Stepwise mutation of a nanobody against a DUF1476 protein

The target is a DUF1476 domain-containing protein from Alphaproteobacteria: MKTYDNPGKASEKKFVLEAQQEFKAESRRNKKLAVWVGELLGKSEKETKSYVTEVIMADMEEAGDEDVFRKIRADLDAANLDISDTVLRDRMRLLMEEAREEIAAEAGLL

The starting binder is a nanobody (VHH): QVQLVESGGGLVQVGGSLRLSCVVSGSDFSSRIVGWYRQAPGKRREMVADIFSRGYAIYAGSVKGRFTISRDNAKKTSYLQMNNVKPEDTGVYYCRLSEYISYWGQGTQVTVSS

Structure prediction before any mutation:
Amino acid sequence: MKTYDNPGKASEKKFVLEAQQEFKAESRRNKKLAVWVGELLGKSEKETKSYVTEVIMADMEEAGDEDVFRKIRADLDAANLDISDTVLRDRMRLLMEEAREEIAAEAGLL
Amino acid sequence: QVQLVESGGGLVQVGGSLRLSCVVSGSDFSSRIVGWYRQAPGKRREMVADIFSRGYAIYAGSVKGRFTISRDNAKKTSYLQMNNVKPEDTGVYYCRLSEYISYWGQGTQVTVSS
């Protein structure tokens, strides 16, 4: 006997789940990114926790990754760290890929 | 608990090669980013290379094409193959294991001589 949920309700549940997972992955990526940048900047553990918050807040200002990129770019430049735009963008992309995989595995989807 | 032990440092001639190793214990190595960083006297510690859990690597521009980072998850070991070394490569090389907390090794000295 097949129990058939409303197709529109099933699609809505899938969409909500995917959005929740993407939000979790983005949060995880921002923490990973902030830890890496904090080490480059010579931050203490306490300062790095604050920096995580700064990065997360920057990401909330607009869709996409550009405000996070601009924040990190500015902080690296202020510290005279020679990290190219290409390296920074590759790192952000790879961290997001890893975060998505981790979130999916934790949710039992892999 | 988590320990990172670097080895393979030493004296190397300009243009020569050197292979550094980092053995990790007390951690889930395979799921974490492993990196190599270096610090010359009077200078800030800088990123050399990171290798992600799936094996994708990112390099600083100054070493790209000359250095190769790799990992052997079965041995919980990361390697940094340094080829065509330059005087600018002189410094203490540190292994870094990172997820939400960074763990560092003690460092291994690399000295490039002409």
């Amino acid at each position: 006997m097949k129990t058939y949920d409303n197709p529109g309700k099933a699609s809505e549940k899938k969409f909500v789940l995917e959005a929740q997972q993407e939000f979790k992955a983005e949060s995880r990526r921002n923490k990973k990114l902030a830890v890496w940048v904090g080490e480059l900047l010579g931050k203490s553990e306490k300062e790095t926790k604050s920096y995580v918050t700064e990065v997360i807040m920057a990401d909330m200002e607009e869709a996409g990754d550009e405000d996070v990129f601009r924040k990190i770019r500015a902080d690296l430049d202020a510290a005279n760290l020679d990290i190219s735009d290409t390296v920074l963008r590759d790192r952000m992309r790879l961290l997001m890929e890893e975060a998505r995989e981790e979130i999916a595995a934790e949710a039992g989807l892999l | 608990q988590v320990q990172l032990v670097e080895s393979g440092g030493g004296l190397v001639q300009v243009g020569g090669s050197l292979r550094l190793s980092c053995v990790v214990s007390g951690s889930d190595f395979s799921s974490r980013i492993v990196g190599w960083y270096r610090q010359a006297p009077g200078k800030r510690r800088e990123m050399v290379a990171d290798i992600f859990s799936r094996g994708y690597a990112i390099y600083a521009g100054s070493v790209k094409g000359r250095f190769t980072i790799s990992r052997d998850n079965a041995k919980k070991t990361s390697y940094l193959q340094m080829n065509n070394v330059k005087p600018e490569d002189t410094g203490v090389y540190y292994c870094r294991l990172s997820e939400y907390i960074s763990y560092w090794g003690q460092g291994t000295q690399v000295t490039v001589s002409s």

Residues are numbered sequentially along each chain, without an antibody numbering scheme. All structures and effects described here are computed, not measured.

The site is mostly helical. The target's W36, L40, V87, L94 and L95 offer nonpolar surface among basic residues (R28, K31, R91) and acidic ones (E39, E98, E101). The binder's CDR2 covers the stretch from V87 to E101, while its CDR3 and framework meet the stretch from R28 to L40. Each step mutates the binder and is compared with the reference, the best design so far, beginning with the starting sequence.

Step 1 is A57->E, in CDR2, and the variant is predicted to bind much more weakly. A57 has no lasting contact with the target, and the variant cannot be placed reliably, so the contacts offer no explanation.

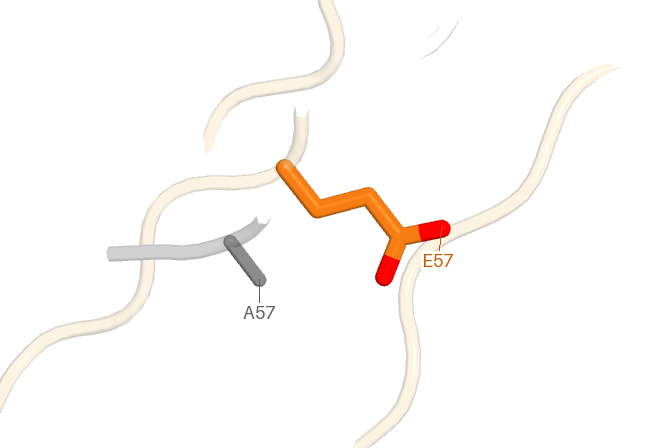
A57->E, with no target residue near enough to draw; close-ups show old side chains in gray, new ones in orange and target residues in blue. Throughout, dashed lines are the polar contacts of just the one model drawn; some don't hold up in repeat predictions, and the text doesn't count them.

Step 2 is S31->R + S98->L, in CDR1 and CDR3. Predicted binding is greatly reduced. Neither serine makes a steady contact, and no dependable pose emerges for their larger replacements. The loss cannot be assigned to either mutation.

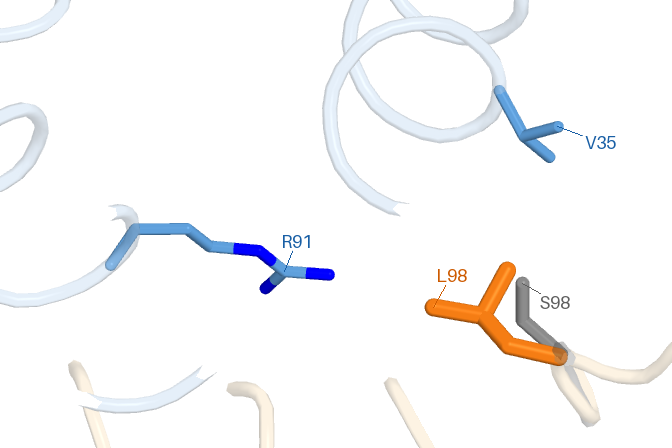
S98->L near the target's V35 and R91, with the variant laid onto the reference pose.

Step 3, I101->P in CDR3, also reduces predicted binding sharply. I101 has no persistent target contact, and the variant's placement is uncertain. Proline restricts the backbone and lacks an amide hydrogen, so it may distort the loop that presents the binder's Y100 and S102.

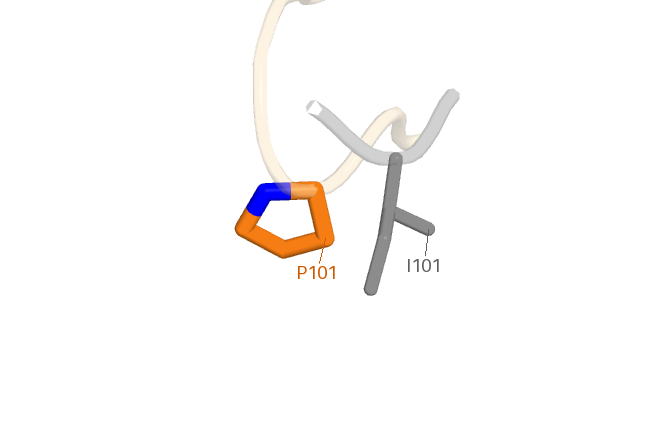
I101->P, with no target residue close enough to be drawn.

Step 4 combines S53->R in CDR2 with S98->L, and the pair is predicted to bind far more weakly. S53 only grazes the target's E98, and the variant finds no convincing pose. The leucine is shared with step 2, which casts suspicion on it in this background without isolating its effect.

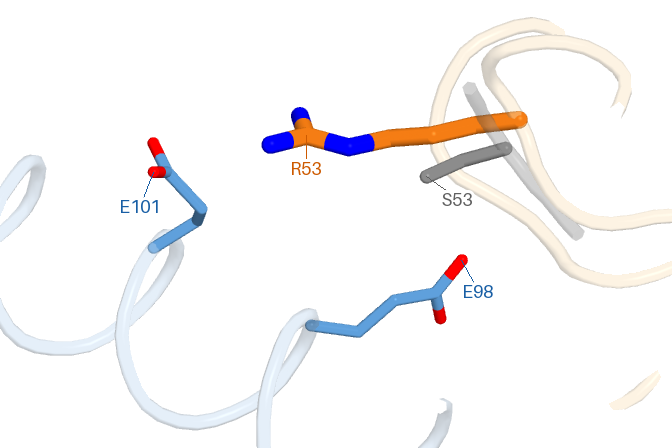
S53->R beside the target's E98 and E101, with the variant laid onto the reference pose.

Step 5 is S31->R + S53->R, and predicted binding is improved. Where S53 hardly reached the target, R53 lies against E98 and forms salt bridges with E98, E101 and E102. A long, positive side chain suits this acidic patch, apparently enough to offset the nearby positive charge of the target's K32. R31, like the serine before it, makes no steady contact, so the structure points to R53, although the two are not tested separately here. Both mutations enter the reference.

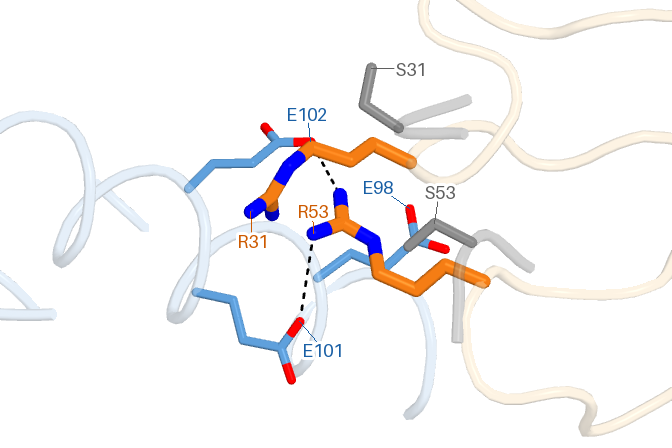
S31->R + S53->R with the target's E98, E101 and E102.

In step 6, F52->R + Y100->H, predicted binding is greatly reduced. The binder's F52 rests against the target's R91, L94, L95 and E98, whereas Y100 now only brushes V35. The variant has no reliable pose. An arginine at 52 would bring positive charge close to R91, a plausible cost, but the histidine may contribute too.

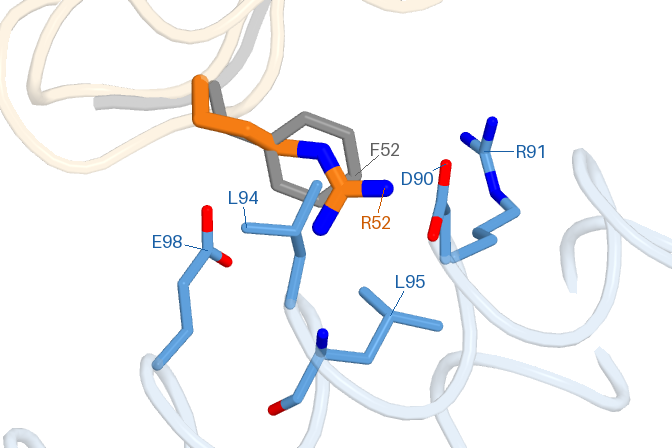
F52->R among the target's D90, R91, L94, L95 and E98, with the variant laid onto the reference pose.

Step 7, I33->L in CDR1, gives a variant predicted to bind more weakly. I33 sits against the target's E98, while L33 makes only glancing contact with R91, L95 and E98. The two side chains are equal in size and similarly nonpolar, so the position of the branch seems to matter in this pose.

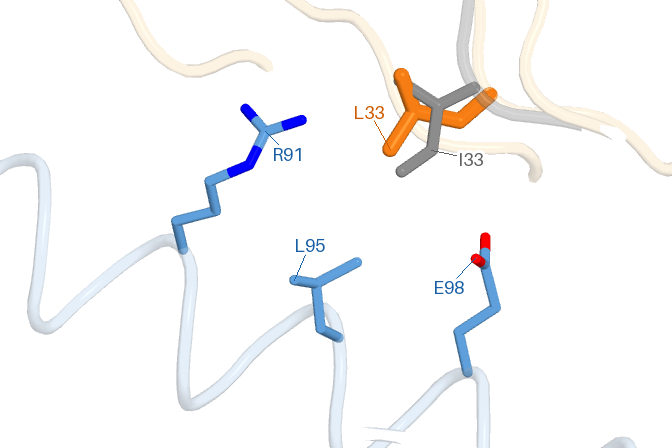
I33->L near the target's R91, L95 and E98.

Step 8 is I33->K + R96->Y, and predicted binding falls steeply. In the reference, I33 contacts the target's E98, and R96 in CDR3 forms a salt bridge with E39 while lying near the like-charged R91. Tyrosine would remove that repulsion but also the salt bridge. With no trustworthy pose, its effect cannot be separated from that of the lysine.

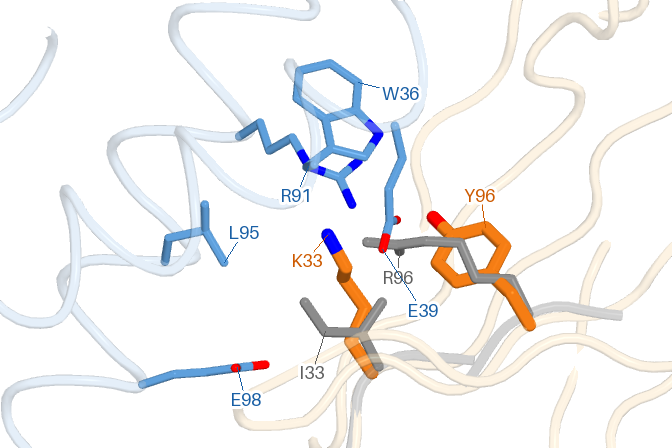
I33->K + R96->Y near the target's W36, E39, R91, L95 and E98, with the variant laid onto the reference pose.

With step 9, I33->D + F52->L, predicted binding is reduced. The binder adopts a different pose. D33 forms a salt bridge with the target's R91 in place of the isoleucine's contact with E98. L52 meets W36 and R91, no longer covering L94, L95 and E98 as phenylalanine did. The new charge pair apparently does not repay what the rearrangement costs.

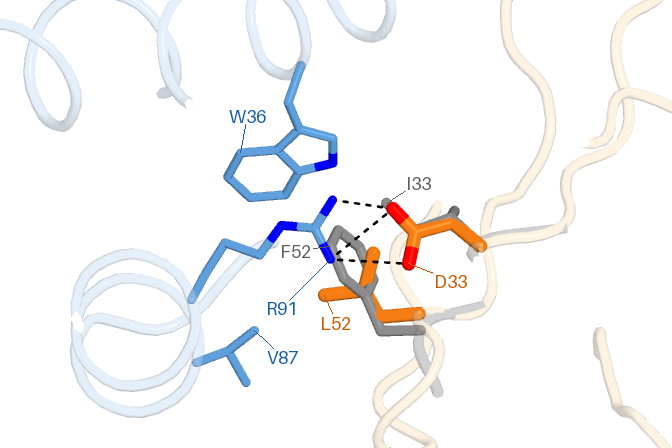
I33->D + F52->L with the target's W36, V87 and R91, the old binder laid onto the new pose.

Step 10 is F52->D + A57->E, and the variant is predicted to bind more tightly. The local contacts hardly explain this. Of the phenylalanine's partners, D52 keeps only the target's L94, and it lies near the like-charged E97, while E57 makes no lasting contact.

The gains lie in CDR1, where the binder's R32 forms a salt bridge with the target's E102, and I33 adds contact with L94 and a backbone hydrogen bond to E98. Meanwhile, R53 lets go of E98 and E102, and the framework's R44 leaves the target's L81. Both mutations are carried forward, including the A57->E that lowered predicted binding alone in the starting design.

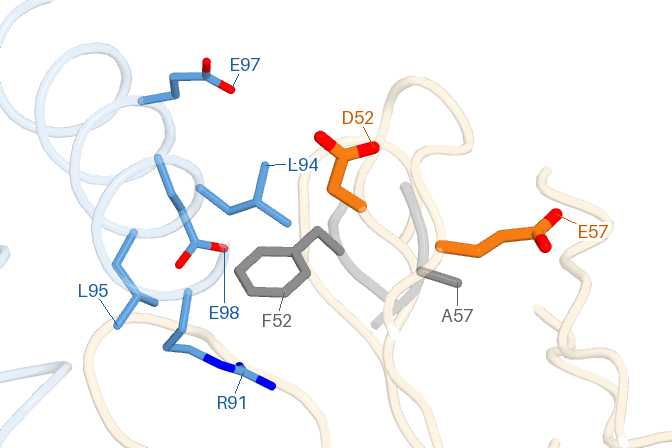
F52->D + A57->E with the target's R91, L94, L95, E97 and E98.

Step 11 is the reversion R53->S, and predicted binding is reduced. R53 lies along the target's E101 and forms a salt bridge with it, whereas serine only skims L94. The pose shifts, and the binder's I33 trades E98 for R91. New framework contacts with the target's E39 and E47 do not make up the loss. This single mutation supports a role for arginine at 53, probably through its reach and charge.

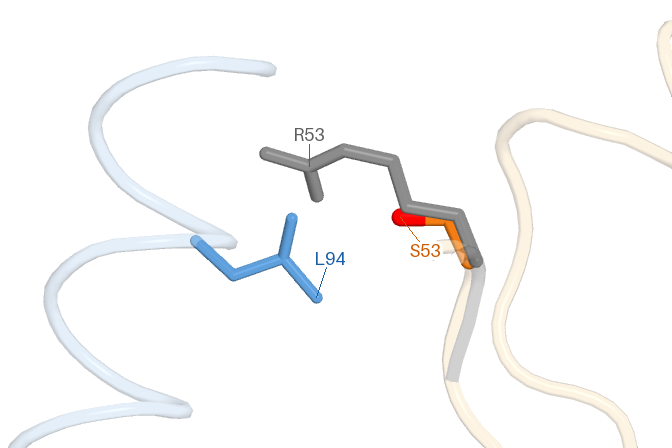
R53->S near the target's L94, with the old binder laid onto the new pose.

Step 12, I33->D + R53->S, is predicted to bind much more weakly. It removes the arginine that pairs with the target's E101 and the isoleucine that contacts L94 and E98, and no credible pose remains. The drop is larger than for R53->S alone, suggesting that aspartate at 33 adds a penalty, perhaps by putting negative charge near E98.

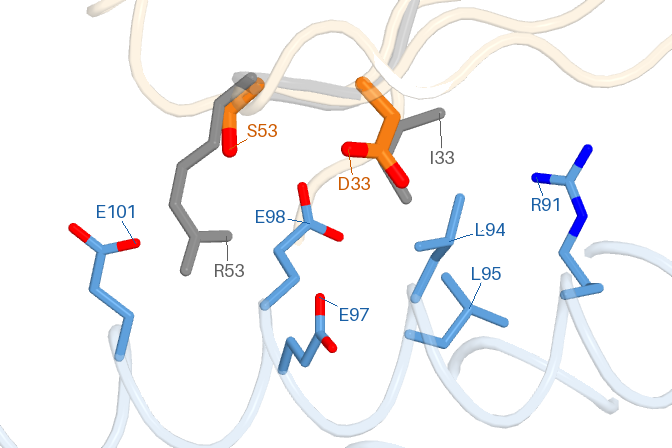
I33->D + R53->S near the target's R91, L94, L95, E97, E98 and E101, with the variant laid onto the reference pose.

For step 13, R32->K + E99->R, predicted binding is again greatly reduced. The binder's R32 forms a salt bridge with the target's E102, and its E99 has a backbone hydrogen bond with the target's K32. The variant cannot be positioned with confidence. Lysine keeps the charge at 32 but shortens its reach, and arginine at 99 might repel the target's K32; either could be responsible.

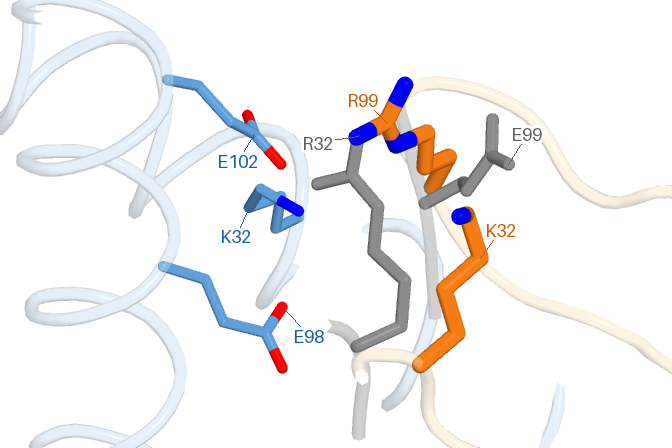
R32->K + E99->R with the target's K32, E98 and E102.

Step 14 is S98->L alone, which improves predicted binding. The serine's hydrogen bond with the target's E98 gives way to leucine contacts with V35 and W36, a nonpolar surface well suited to an aliphatic side chain. The pose shifts. The binder's R32 gains a salt bridge with E98, Y37 trades its hydrogen bond to W36 for contact with E39, and R44 hydrogen-bonds to the backbone of the target's G42, while I33 releases E98.

L98 joins the reference. The same mutation was part of the large losses in steps 2 and 4, so its value seems to depend on the surrounding sequence and pose.

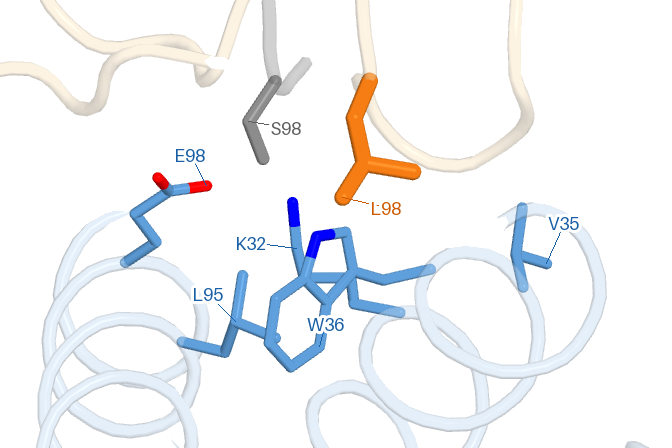
S98->L with the target's K32, V35, W36, L95 and E98.

Step 15 is I33->Q + R96->I, and the variant is predicted to bind far more weakly. Q33 meets the target's W36 where isoleucine met L94. I96 only brushes E39, with which arginine formed a salt bridge, and the binder's R44 loses its bridge to E47. New bridges from the binder's R45 to E39 and R53 to E97 do not compensate. Losing the charge at 96 is a plausible cause, though the glutamine may share the responsibility.

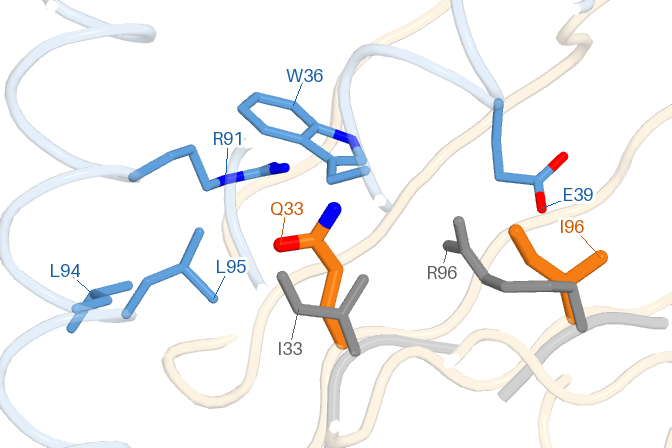
I33->Q + R96->I with the target's W36, E39, R91, L94 and L95.

Step 16, I33->L + I101->V, leaves predicted binding essentially unchanged. L33 lies against the target's W36 and R91 instead of L94, and V101 touches the target's K31 as lightly as isoleucine did. Unlike in step 7, leucine finds substantial contacts, which may be why it is tolerated, although an offsetting effect of valine is possible. The reference is retained.

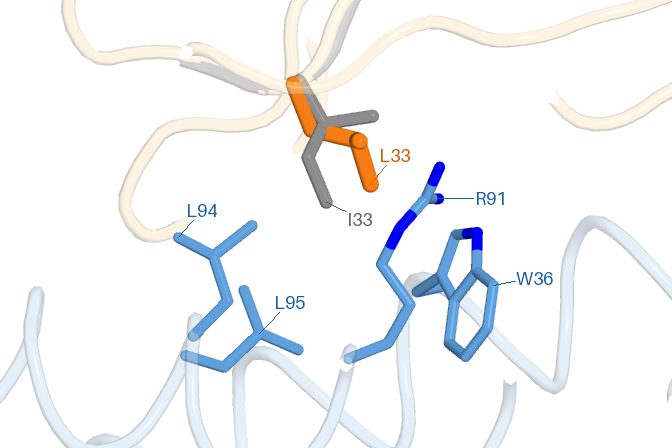
I33->L near the target's W36, R91, L94 and L95.

In step 17, R32->H + L98->W, predicted binding is reduced. H32 has no steady contact, losing the arginine's salt bridges with the target's E98 and E102 along with its proximity to the like-charged K32. W98 keeps W36 but exchanges V35 for R91 and L95. As the pose shifts, the binder's R31 loses a salt bridge with E101, and D52 approaches the like-charged E98. Poorer charge pairing or the bulk of tryptophan could explain the result.

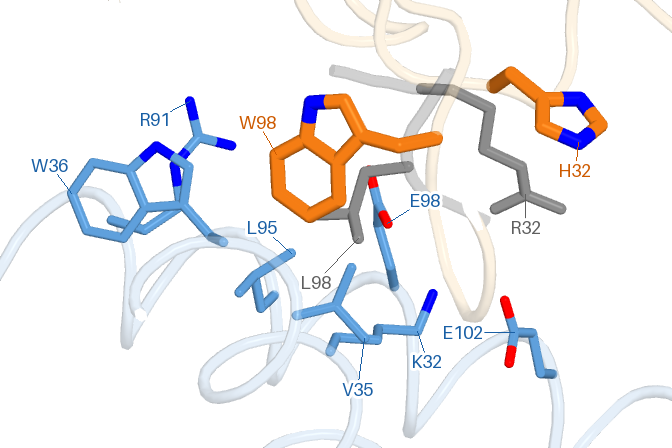
R32->H + L98->W with the target's K32, V35, W36, R91, L95, E98 and E102.

Step 18 is D52->S + R54->F, both in CDR2, and predicted binding is greatly reduced. In this reference, D52 contacts the target's L94 and forms a salt bridge with R91, despite the nearby D90, while R54 bridges to D90 and E97. Neither replacement is charged, and the variant has no dependable pose, consistent with a loss of complementary charges.

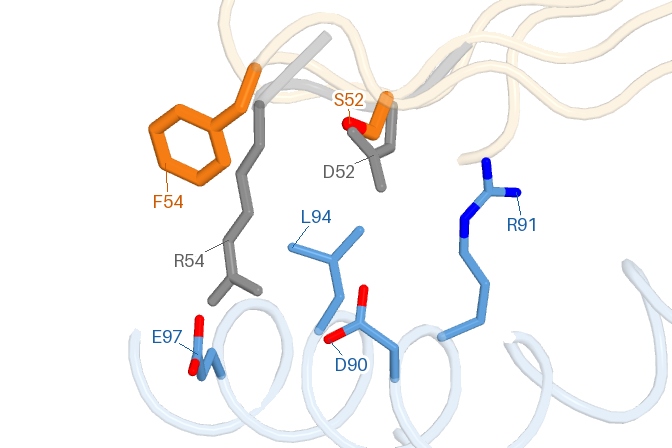
D52->S + R54->F near the target's D90, R91, L94 and E97, with the variant laid onto the reference pose.

Step 19, D50->T + R96->S, is predicted to bind much more weakly. The binder's D50 hydrogen-bonds to the target's W36 and forms a salt bridge with R91, and R96 pairs with E39. Small neutral side chains cannot supply those salt bridges, which may be why no reliable pose is found. Their separate costs are unknown.

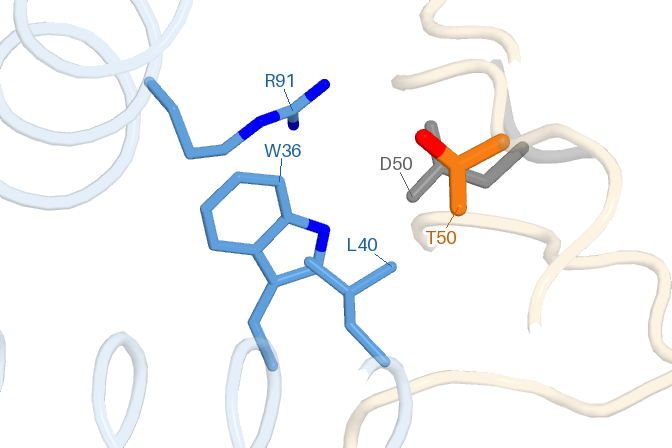
D50->T with the target's W36, L40 and R91.

The best design is the reference from step 14, carrying S31->R + F52->D + S53->R + A57->E + S98->L. It has a confidently modelled interface and is predicted to bind much more tightly than the starting design.

Its sequence is: QVQLVESGGGLVQVGGSLRLSCVVSGSDFSRRIVGWYRQAPGKRREMVADIDRRGYEIYAGSVKGRFTISRDNAKKTSYLQMNNVKPEDTGVYYCRLLEYISYWGQGTQVTVSS

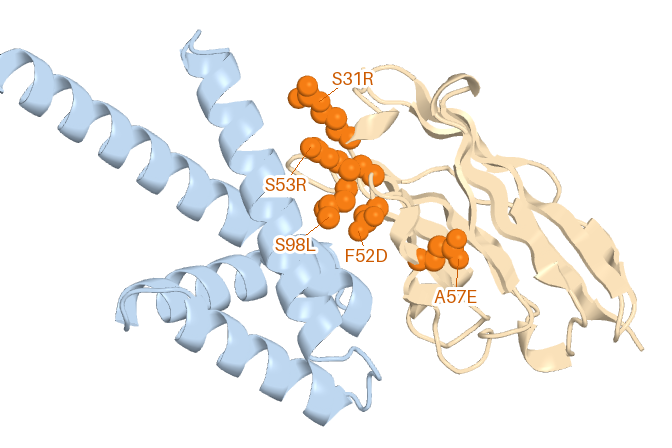
The final complex, with the target in pale blue, the binder in pale orange and side chains that differ from the start as orange spheres.

For this target, the predictions favor matched charges around a nonpolar patch. The target's acidic D90, E97, E98, E101 and E102 call for long, positive side chains, supplied by binder arginines at 31, 32, 53 and 54, of which only R53 is tested alone. The target's R91 is met by aspartates at 50 and 52, and its E39 by arginine at 96, supported by Y37, S102 and W104. Leucine at binder position 98 covers the target's V35 and W36, and an aliphatic residue at 33, preferably isoleucine, lies against L94. The binder's Y56 and I58 cover V87, Y100 rests against the target's R28 and K31, and the framework's R44 pairs with E47.

The predictions disfavor removing these charges, placing a charged or polar residue at 33, or putting proline at 101, although much of that evidence comes from paired mutations. They also favor judging each mutation in its current background, since A57->E and S98->L each appear in both losses and gains.